A phenylalanine on one of the target's helices was the landmark of this site, with a hydrophobic surface beside it and charged residues around the rim. The target was a Blp-like protein from Haloquadratum.

Target sequence: MTRTDVTATTHIDAPVAVVFEYLDDPTNQPEFTPSLTRSKPIEELSNGGKRVAYTYSMAGIDLTGEITATTYEPESAIHWEMDGDITGEIKWAFEADGETTIFSYTAQYDIPVPVLDSVVKPFAERYNERELTTALENLRTRIEAGSEE

Starting minibinder, 88 residues: NLLDDLIDLIMEVIFAYIKFKKDPGEEGNPEYMAELAEMLKELKELFEEFDEESRAGLEAAEKLLERIMREYREARANGGGDRRRRFR

A model of the two together, with the target as the first chain:
Amino acid sequence: MTRTDVTATTHIDAPVAVVFEYLDDPTNQPEFTPSLTRSKPIEELSNGGKRVAYTYSMAGIDLTGEITATTYEPESAIHWEMDGDITGEIKWAFEADGETTIFSYTAQYDIPVPVLDSVVKPFAERYNERELTTALENLRTRIEAGSEE
Amino acid sequence: NLLDDLIDLIMEVIFAYIKFKKDPGEEGNPEYMAELAEMLKELKELFEEFDEESRAGLEAAEKLLERIMREYREARANGGGDRRRRFR
Repeated sequence: MTRTDVTATTHIDAPVAVVFEYLDDPTNQPEFTPSLTRSKPIEELSNGGKRVAYTYSMAGIDLTGEITATTYEPESAIHWEMDGDITGEIKWAFEADGETTIFSYTAQYDIPVPVLDSVVKPFAERYNERELTTALENLRTRIEAGSEE
Repeated sequence: NLLDDLIDLIMEVIFAYIKFKKDPGEEGNPEYMAELAEMLKELKELFEEFDEESRAGLEAAEKLLERIMREYREARANGGGDRRRRFR
């Protein structure tokens, strides 16, 4: 089992309430995450967060599973526990910076490829960093272009 | 570039492996799993002396990864085997 870590931060020229509302709707995730082809809320939790079914598709290979908002703090944080084809954790942090938002995305994914453990980890981390950086740039662009919709 | 292509291929192989382990279908029978495991062992051996600055090394890794993905796609497209070898 190979554990990978990735983190990225972006500054979004929109108030924290706007950024949080956009991200709190799971159906918006495919709009900024290119390989994410499905994101559907399947349960509302007692803490106010959601459990979400996803499909992540690469080269015709679909990985599916669910993420559960184990921590839900409006305009501040959502922590997801990931289960299914991939296990791990995703932590979203929102911080107001005047009229703008600092959004941080941290994730830890467990990759079950024991034969290739130490040799694939740096490549998987490079892939994850590239994909996350792209997703956060897409997120920023979409929110800034579509504010007040 | 060749290194970016290699990163993508490695992740494709990882995704394919995950799918076989969690949802093997007919492609996940012992013979298919043994073939996949052998190819992954070859890949591990190649990467033990891997040098990102070696074009020959990068090309060798890419060829092996492409072979793994080609066999994976053929298995999925044929419903779990080489149809030309099956007797009906």

All structures and binding outcomes here were computed, not measured.

At the start, the binder's first helix laid Ile10 against that landmark, Phe123, and Met11, Ile14, Phe15 and Ile18 across the neighbouring surface. Binder Asp8 and Lys19 formed salt bridges with target Arg130 and Asp85, respectively.

## Step 1: Asp4 and Gly57

With glutamate in place of Asp4 and alanine in place of Gly57, predicted binding was enhanced. Binder position 4 still only grazed target Arg130, but Ala57 reached target Phe123, as did binder Leu6 and Ile7. The added methyl may have helped cover the ring, though both new residues also suit helices better. Both substitutions were carried forward.

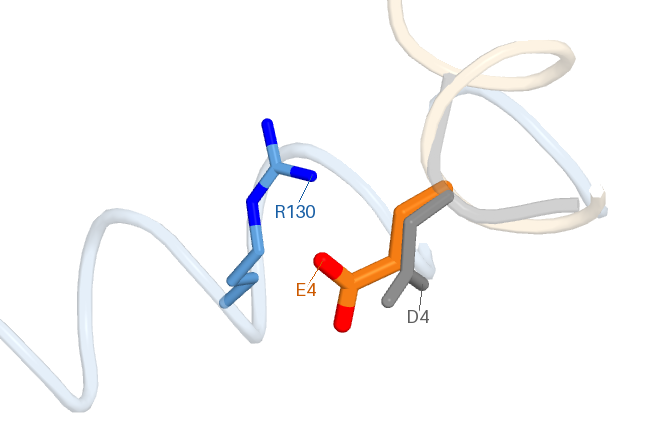
Glutamate in place of Asp4 near target Arg130, with the old side chain gray, the new one orange and target residues blue. Only one of the repeated predictions is pictured each time, with dashes for its possible hydrogen bonds; the text counts only contacts that most of the models share.

## Step 2: Lys22 and Ser54

Given tyrosine in place of Lys22 and aspartate in place of Ser54, the binder was expected to bind far worse than the best design so far. Position 22 traded a salt bridge with target Asp85 for contact with target Pro112, while Asp54 put a charge near target Phe123. Either could have been costly.

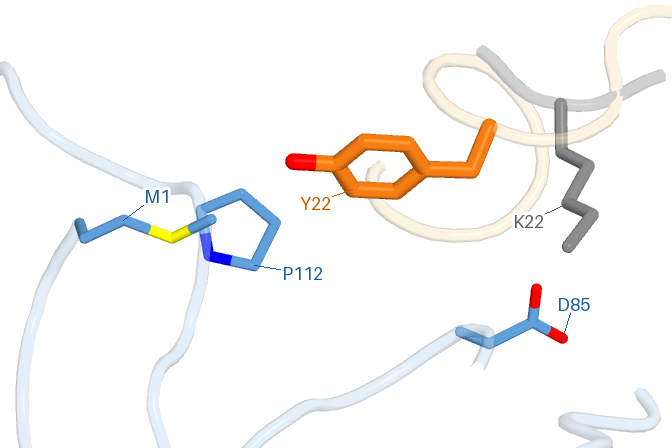
Tyrosine in place of Lys22, with target Asp85 and Pro112.

## Step 3: Lys19 and Ala57

Arginine in place of Lys19, with lysine in place of Ala57, was predicted to weaken binding greatly. Arginine kept the charge, yet lost the salt bridge to target Asp85 and the hydrogen bond to the backbone of target Asp62. Lys57 still met target Phe123, probably a poor setting for a long, charged side chain.

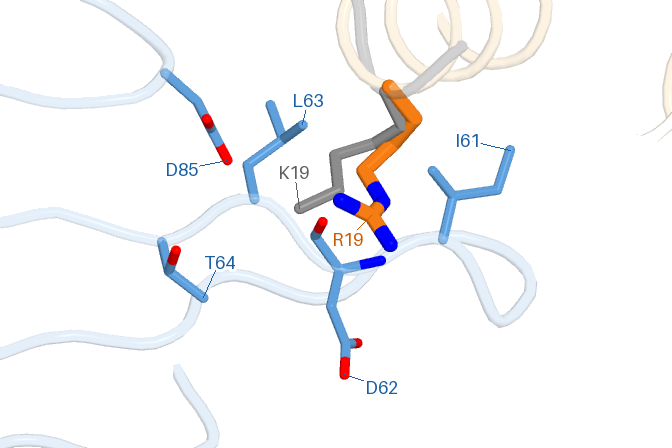
Arginine in place of Lys19, with target Ile61, Asp62 and Asp85.

## Step 4: Phe15 and Ala16

Predicted affinity went down with isoleucine in place of Phe15 and glycine in place of Ala16. Ile15 retained target Met58, Ile61 and Leu63 but lost Tyr56. Glycine hardly touched the target and may have loosened the helix, although the two effects were not separated.

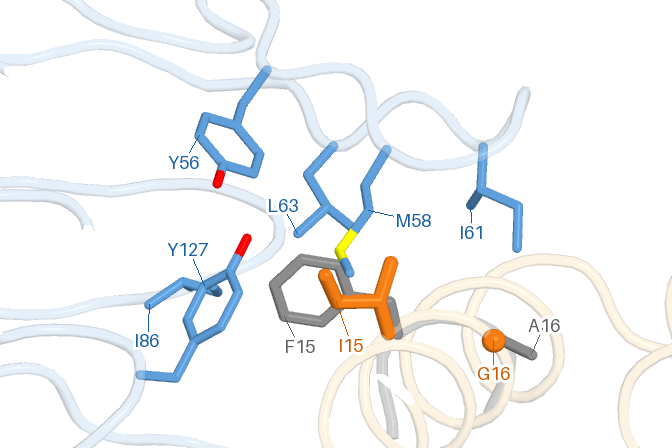
Isoleucine and glycine in place of Phe15 and Ala16, with target Tyr56, Met58, Ile61 and Leu63.

## Step 5: Ala16

Modeling suggested that, with valine in place of Ala16, the binder lost affinity. Valine made fuller contact with target Ile61, but binder Glu53 and Ala56 came away from target Phe123 and Val119. Like glycine, valine favors helices less than alanine, which may have mattered here.

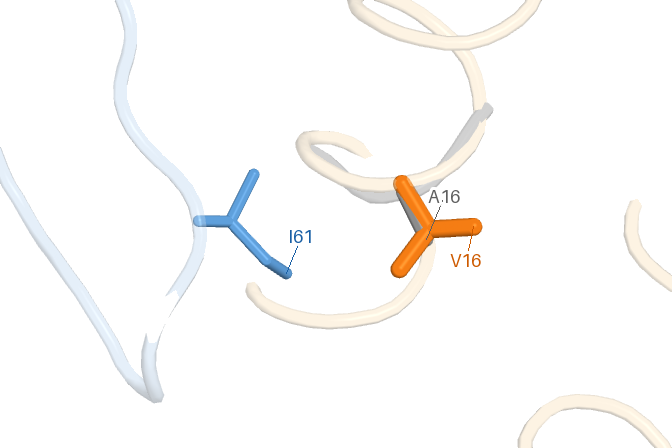
Valine in place of Ala16, beside target Ile61.

## Step 6: Lys22

With arginine in place of Lys22, predicted binding was preserved. The salt bridge to target Asp85 survived, suggesting that either positive side chain could serve. The best design so far kept its lysine.

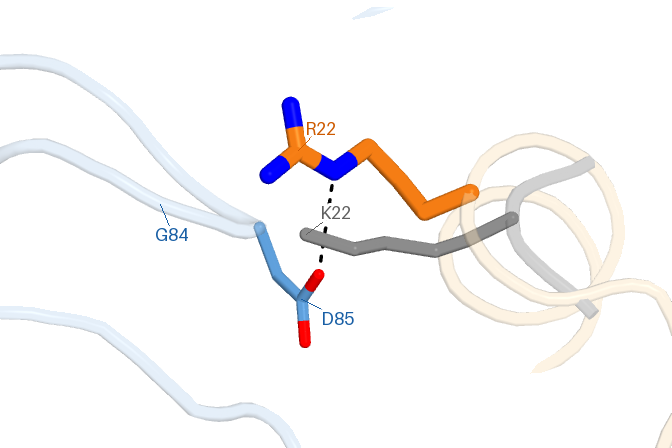
Arginine in place of Lys22, with target Gly84 and Asp85.

## Step 7: Lys22 and Glu53

Given serine in place of Lys22 and leucine in place of Glu53, the binder was expected to bind much worse. Serine scarcely reached target Asp85, and leucine gave up glutamate's contacts with target Pro122, Phe123 and Arg126. Losing salt bridges at both ends of the site plausibly explained the drop.

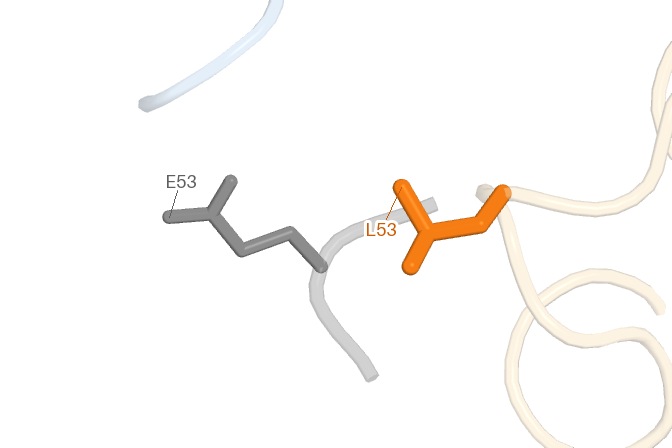
Leucine in place of Glu53, with the old binder laid onto the new pose and no target residue close enough to draw.

## Step 8: Ile18 and Leu64

Valine in place of Ile18, with lysine in place of Leu64, was predicted to weaken binding sharply. Val18 stayed engaged, exchanging target Ile86 for Leu63. Lys64 lost leucine's hold on target Pro114 and Val115, so charge beside that nonpolar loop was a reasonable suspect.

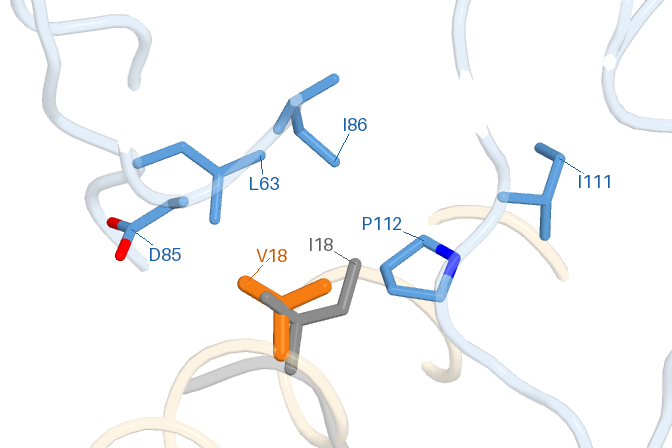
Valine in place of Ile18, with target Leu63, Asp85, Ile86 and Pro112.

## Step 9: Met11 and Tyr32

Predicted affinity fell steeply with alanine in place of Met11 and phenylalanine in place of Tyr32. Ala11 touched target Met58 and Tyr127 but no longer Ala124, and position 32 lost its slight contact with target Ile61. Shortening the methionine may have left a gap.

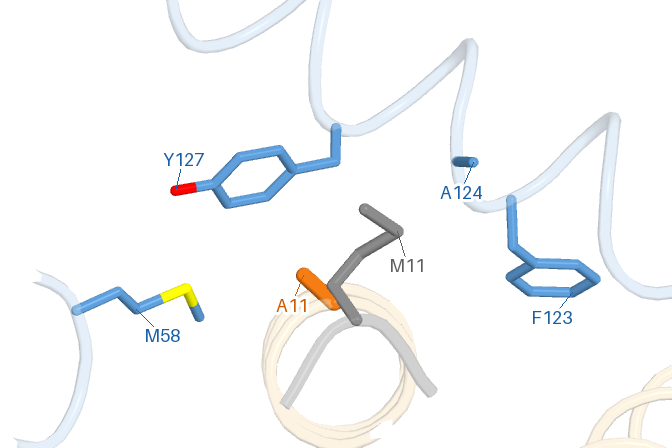
Alanine in place of Met11, with target Met58, Ala124 and Tyr127.

## Step 10: Ile18

Modeling suggested that phenylalanine in place of Ile18 cost affinity. The ring reached target Leu63 and Ile111 but left Asp85 and Ile86. Binder Ile14, Tyr17 and Lys19 also lost contacts, as though the extra bulk had displaced them.

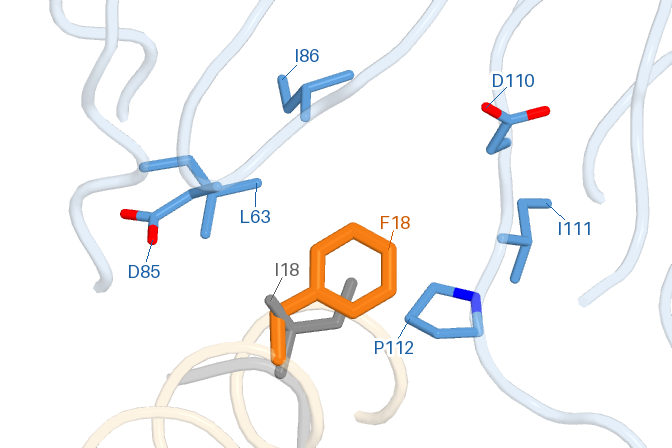
Phenylalanine in place of Ile18, with target Leu63, Asp85, Ile111 and Pro112.

## Step 11: Phe15

With valine in place of Phe15, predicted binding improved. Valine gave up target Tyr56 but kept Met58, Ile61 and Leu63. Meanwhile, binder Ile10 gained target Val120, and binder Met11 gained target Met58 and Ala59, so the smaller residue may have let the helix settle. Isoleucine had touched the same residues in step 4, where its larger size or the accompanying glycine could have hurt. Val15 was carried forward.

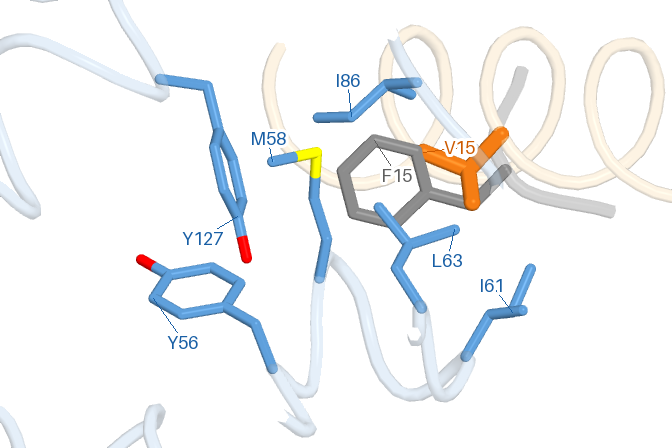
Valine in place of Phe15, with target Tyr56, Met58, Ile61 and Leu63.

## Step 12: Leu6, Ile10, Met11 and Glu53

Given isoleucine in place of both Leu6 and Met11, serine in place of Ile10 and valine in place of Glu53, the binder was expected to bind worse. Ile6 stayed on target Phe123, but Ser10 lost it. Ile11 lost target Ala59, and Val53 made no lasting contact. Thinner cover over the ring was one possible cause.

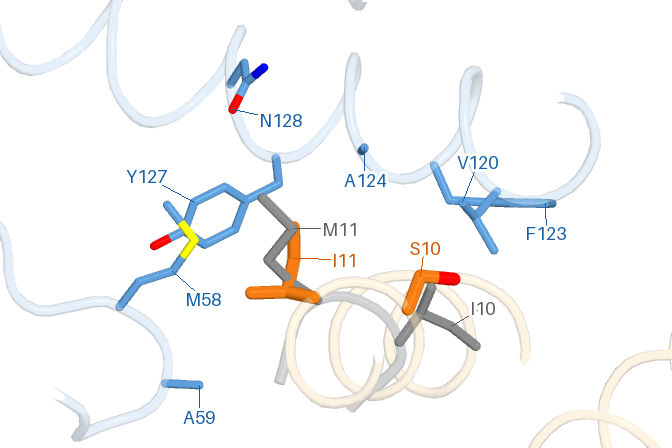
Isoleucine and serine in place of Met11 and Ile10, with target Met58, Val120, Phe123 and Tyr127.

## Step 13: Met11

Alanine in place of Met11, this time alone, was predicted to weaken binding. Methionine had stretched from target Met58 and Ala59 to Ala124 and Tyr127, whereas alanine reached only Tyr127. The position appeared to need length.

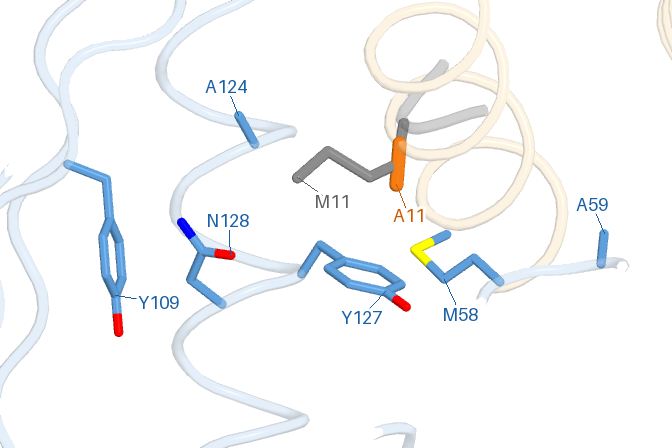
Alanine in place of Met11, with target Met58, Ala59, Ala124 and Tyr127.

## Step 14: Ile7, Val15, Ile18 and Lys22

With serine in place of Ile7, isoleucine in place of Val15, valine in place of Ile18 and glutamine in place of Lys22, predicted affinity went far down. Ser7 left target Arg126 and Tyr127 for Phe123, Ile15 kept the same partners, and Val18 exchanged target Ile86 for Asp85. Gln22 lost the charge and a hydrogen bond to the backbone of target Gly84. The polar replacements seemed likelier causes, but neither was isolated.

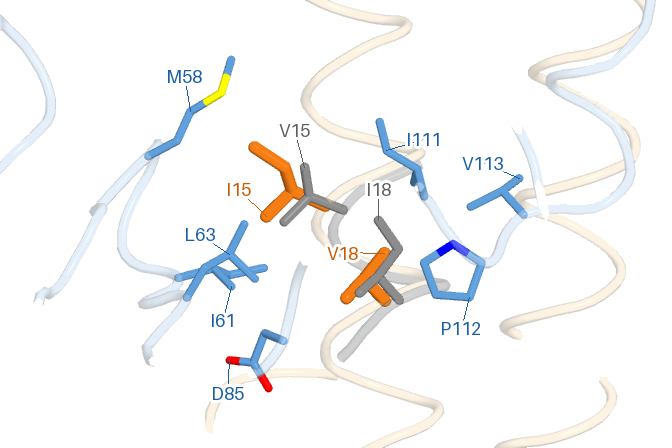
Valine and isoleucine in place of Ile18 and Val15, with target Ile61, Leu63, Asp85 and Pro112.

## Step 15: Ile14 and Ala57

With leucine in place of both Ile14 and Ala57, modeling suggested a large loss of affinity. The positions kept their respective target partners, Val120 and Phe123, but binder Ile10 and Ser54 lost those same partners. Crowding was a possible reason.

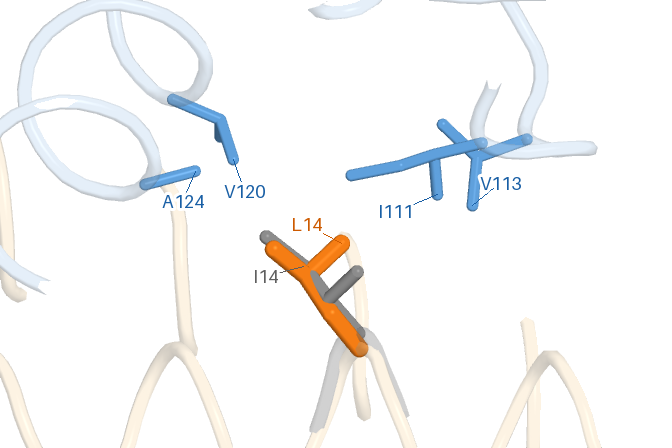
Leucine in place of Ile14, with target Ile111, Val113 and Val120.

## Step 16: Met11

With tyrosine in place of Met11, predicted binding was diminished. Tyrosine gained a hydrogen bond to target Asn128 but lost target Ala59 and Ala124. A rigid ring apparently followed this surface less well than flexible methionine.

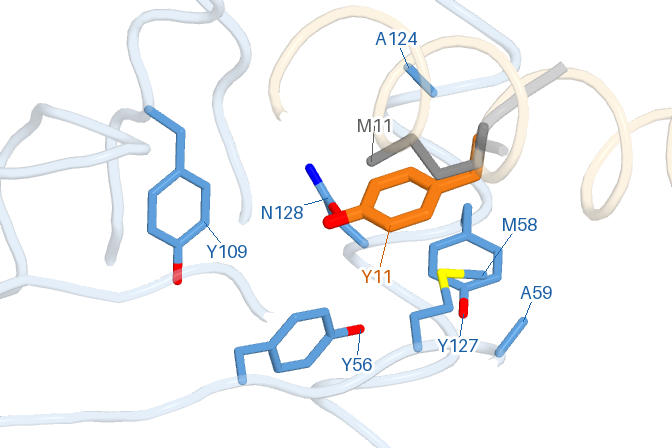
Tyrosine in place of Met11, with target Met58, Tyr127 and Asn128.

## Step 17: Ile18, Ala56, Lys63 and Arg67

Given glutamate in place of both Ile18 and Lys63, methionine in place of Ala56 and tyrosine in place of Arg67, the binder was expected to bind worse. Tyr67 spread over target Val113, Val115 and Leu116, while binder positions 56 and 63 stayed marginal. Glu18 lost target Ile86 and brought a like charge near target Asp85, perhaps outweighing the new packing.

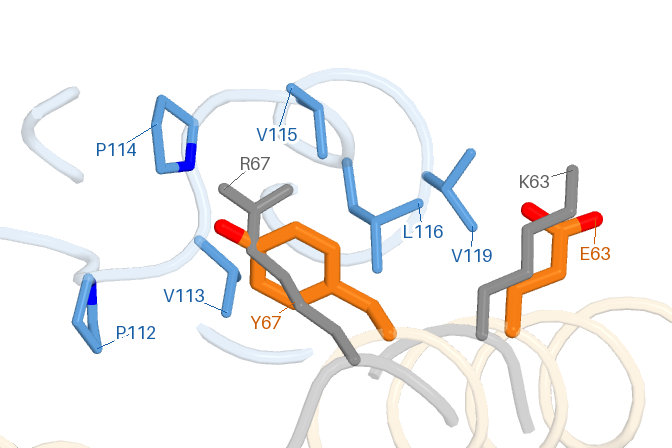
Tyrosine and glutamate in place of Arg67 and Lys63, with the old binder laid onto the new pose beside target Val113, Val115 and Leu116.

## Step 18: Ile14

Leucine in place of Ile14 was predicted to leave binding about unchanged, and was not kept. It swapped one nonpolar target partner, Val120, for another, Val113. This pointed to Leu57, alone or in combination, as the trouble in step 15.

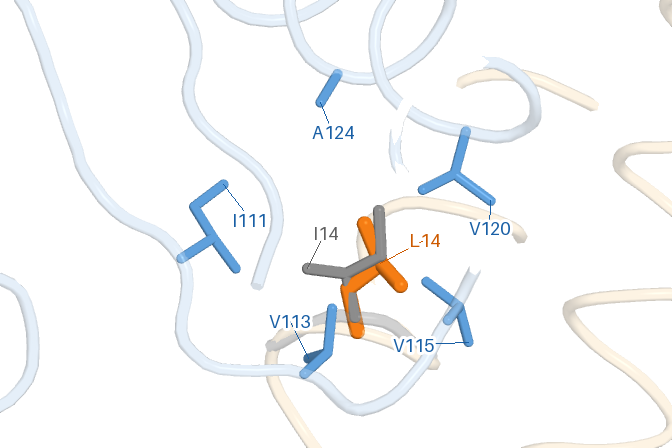
Leucine in place of Ile14, with target Ile111, Val113, Val115 and Val120.

## Step 19: Ile7, Ile14, Ile18 and Phe47

With valine in place of both Ile7 and Ile18, leucine in place of Ile14 and tyrosine in place of Phe47, predicted affinity went up. Leu14 now touched target Ile111, Val113 and Val120 together. Val7 kept target Arg126 and Tyr127, Val18 met target Asp85 and Pro112, and position 47 stayed off the interface. Smaller neighbours may have made room for leucine, but the credit belonged to the set, which was kept.

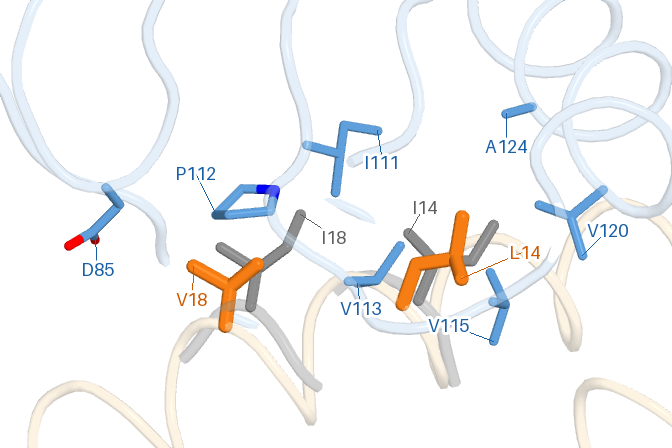
Leucine and valine in place of Ile14 and Ile18, with target Asp85, Ile111, Val113 and Val120.

## What the predictions favored

Step 19 gave the best design overall, with a confidently modelled interface and far better predicted binding than the start. It carried Glu4, Val7, Leu14, Val15, Val18, Tyr47 and Ala57.

Final sequence: NLLEDLVDLIMEVLVAYVKFKKDPGEEGNPEYMAELAEMLKELKELYEEFDEESRAALEAAEKLLERIMREYREARANGGGDRRRRFR

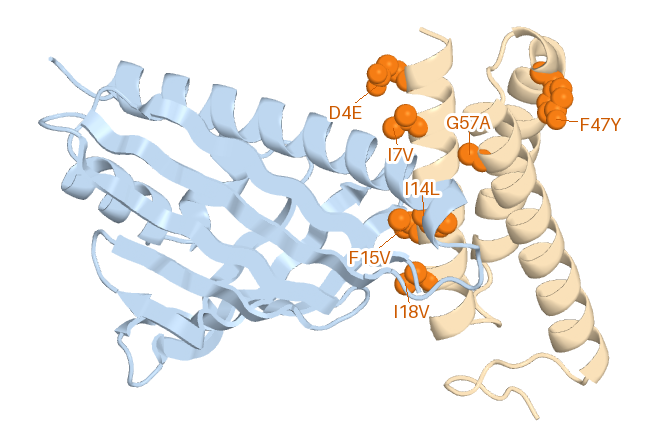
The final complex, with the target pale blue, the binder pale orange and side chains that differ from the start as orange spheres.

The predictions favored a closely fitted aliphatic face on the binder's first helix: Ile10 against target Phe123, a long, flexible Met11, a compact Val15, and Leu14 accompanied by valines at 7 and 18. On the third helix, they favored a small Ala57 beside target Phe123 and a nonpolar Leu64 on the target's Val113 to Val115 loop.

At the rim, the preferred design matched charges. Binder Glu4 and Asp8 faced the target's Arg126 and Arg130, while target Asp85 was best served by binder Lys19 plus lysine or arginine at 22.

The predictions disfavored aromatic bulk at binder positions 11, 15 and 18, alanine at 11 and valine at 16. Less certainly, because those substitutions came in groups, they also argued against large residues at 57, polar residues on the hydrophobic face and removing the positive charge at 22.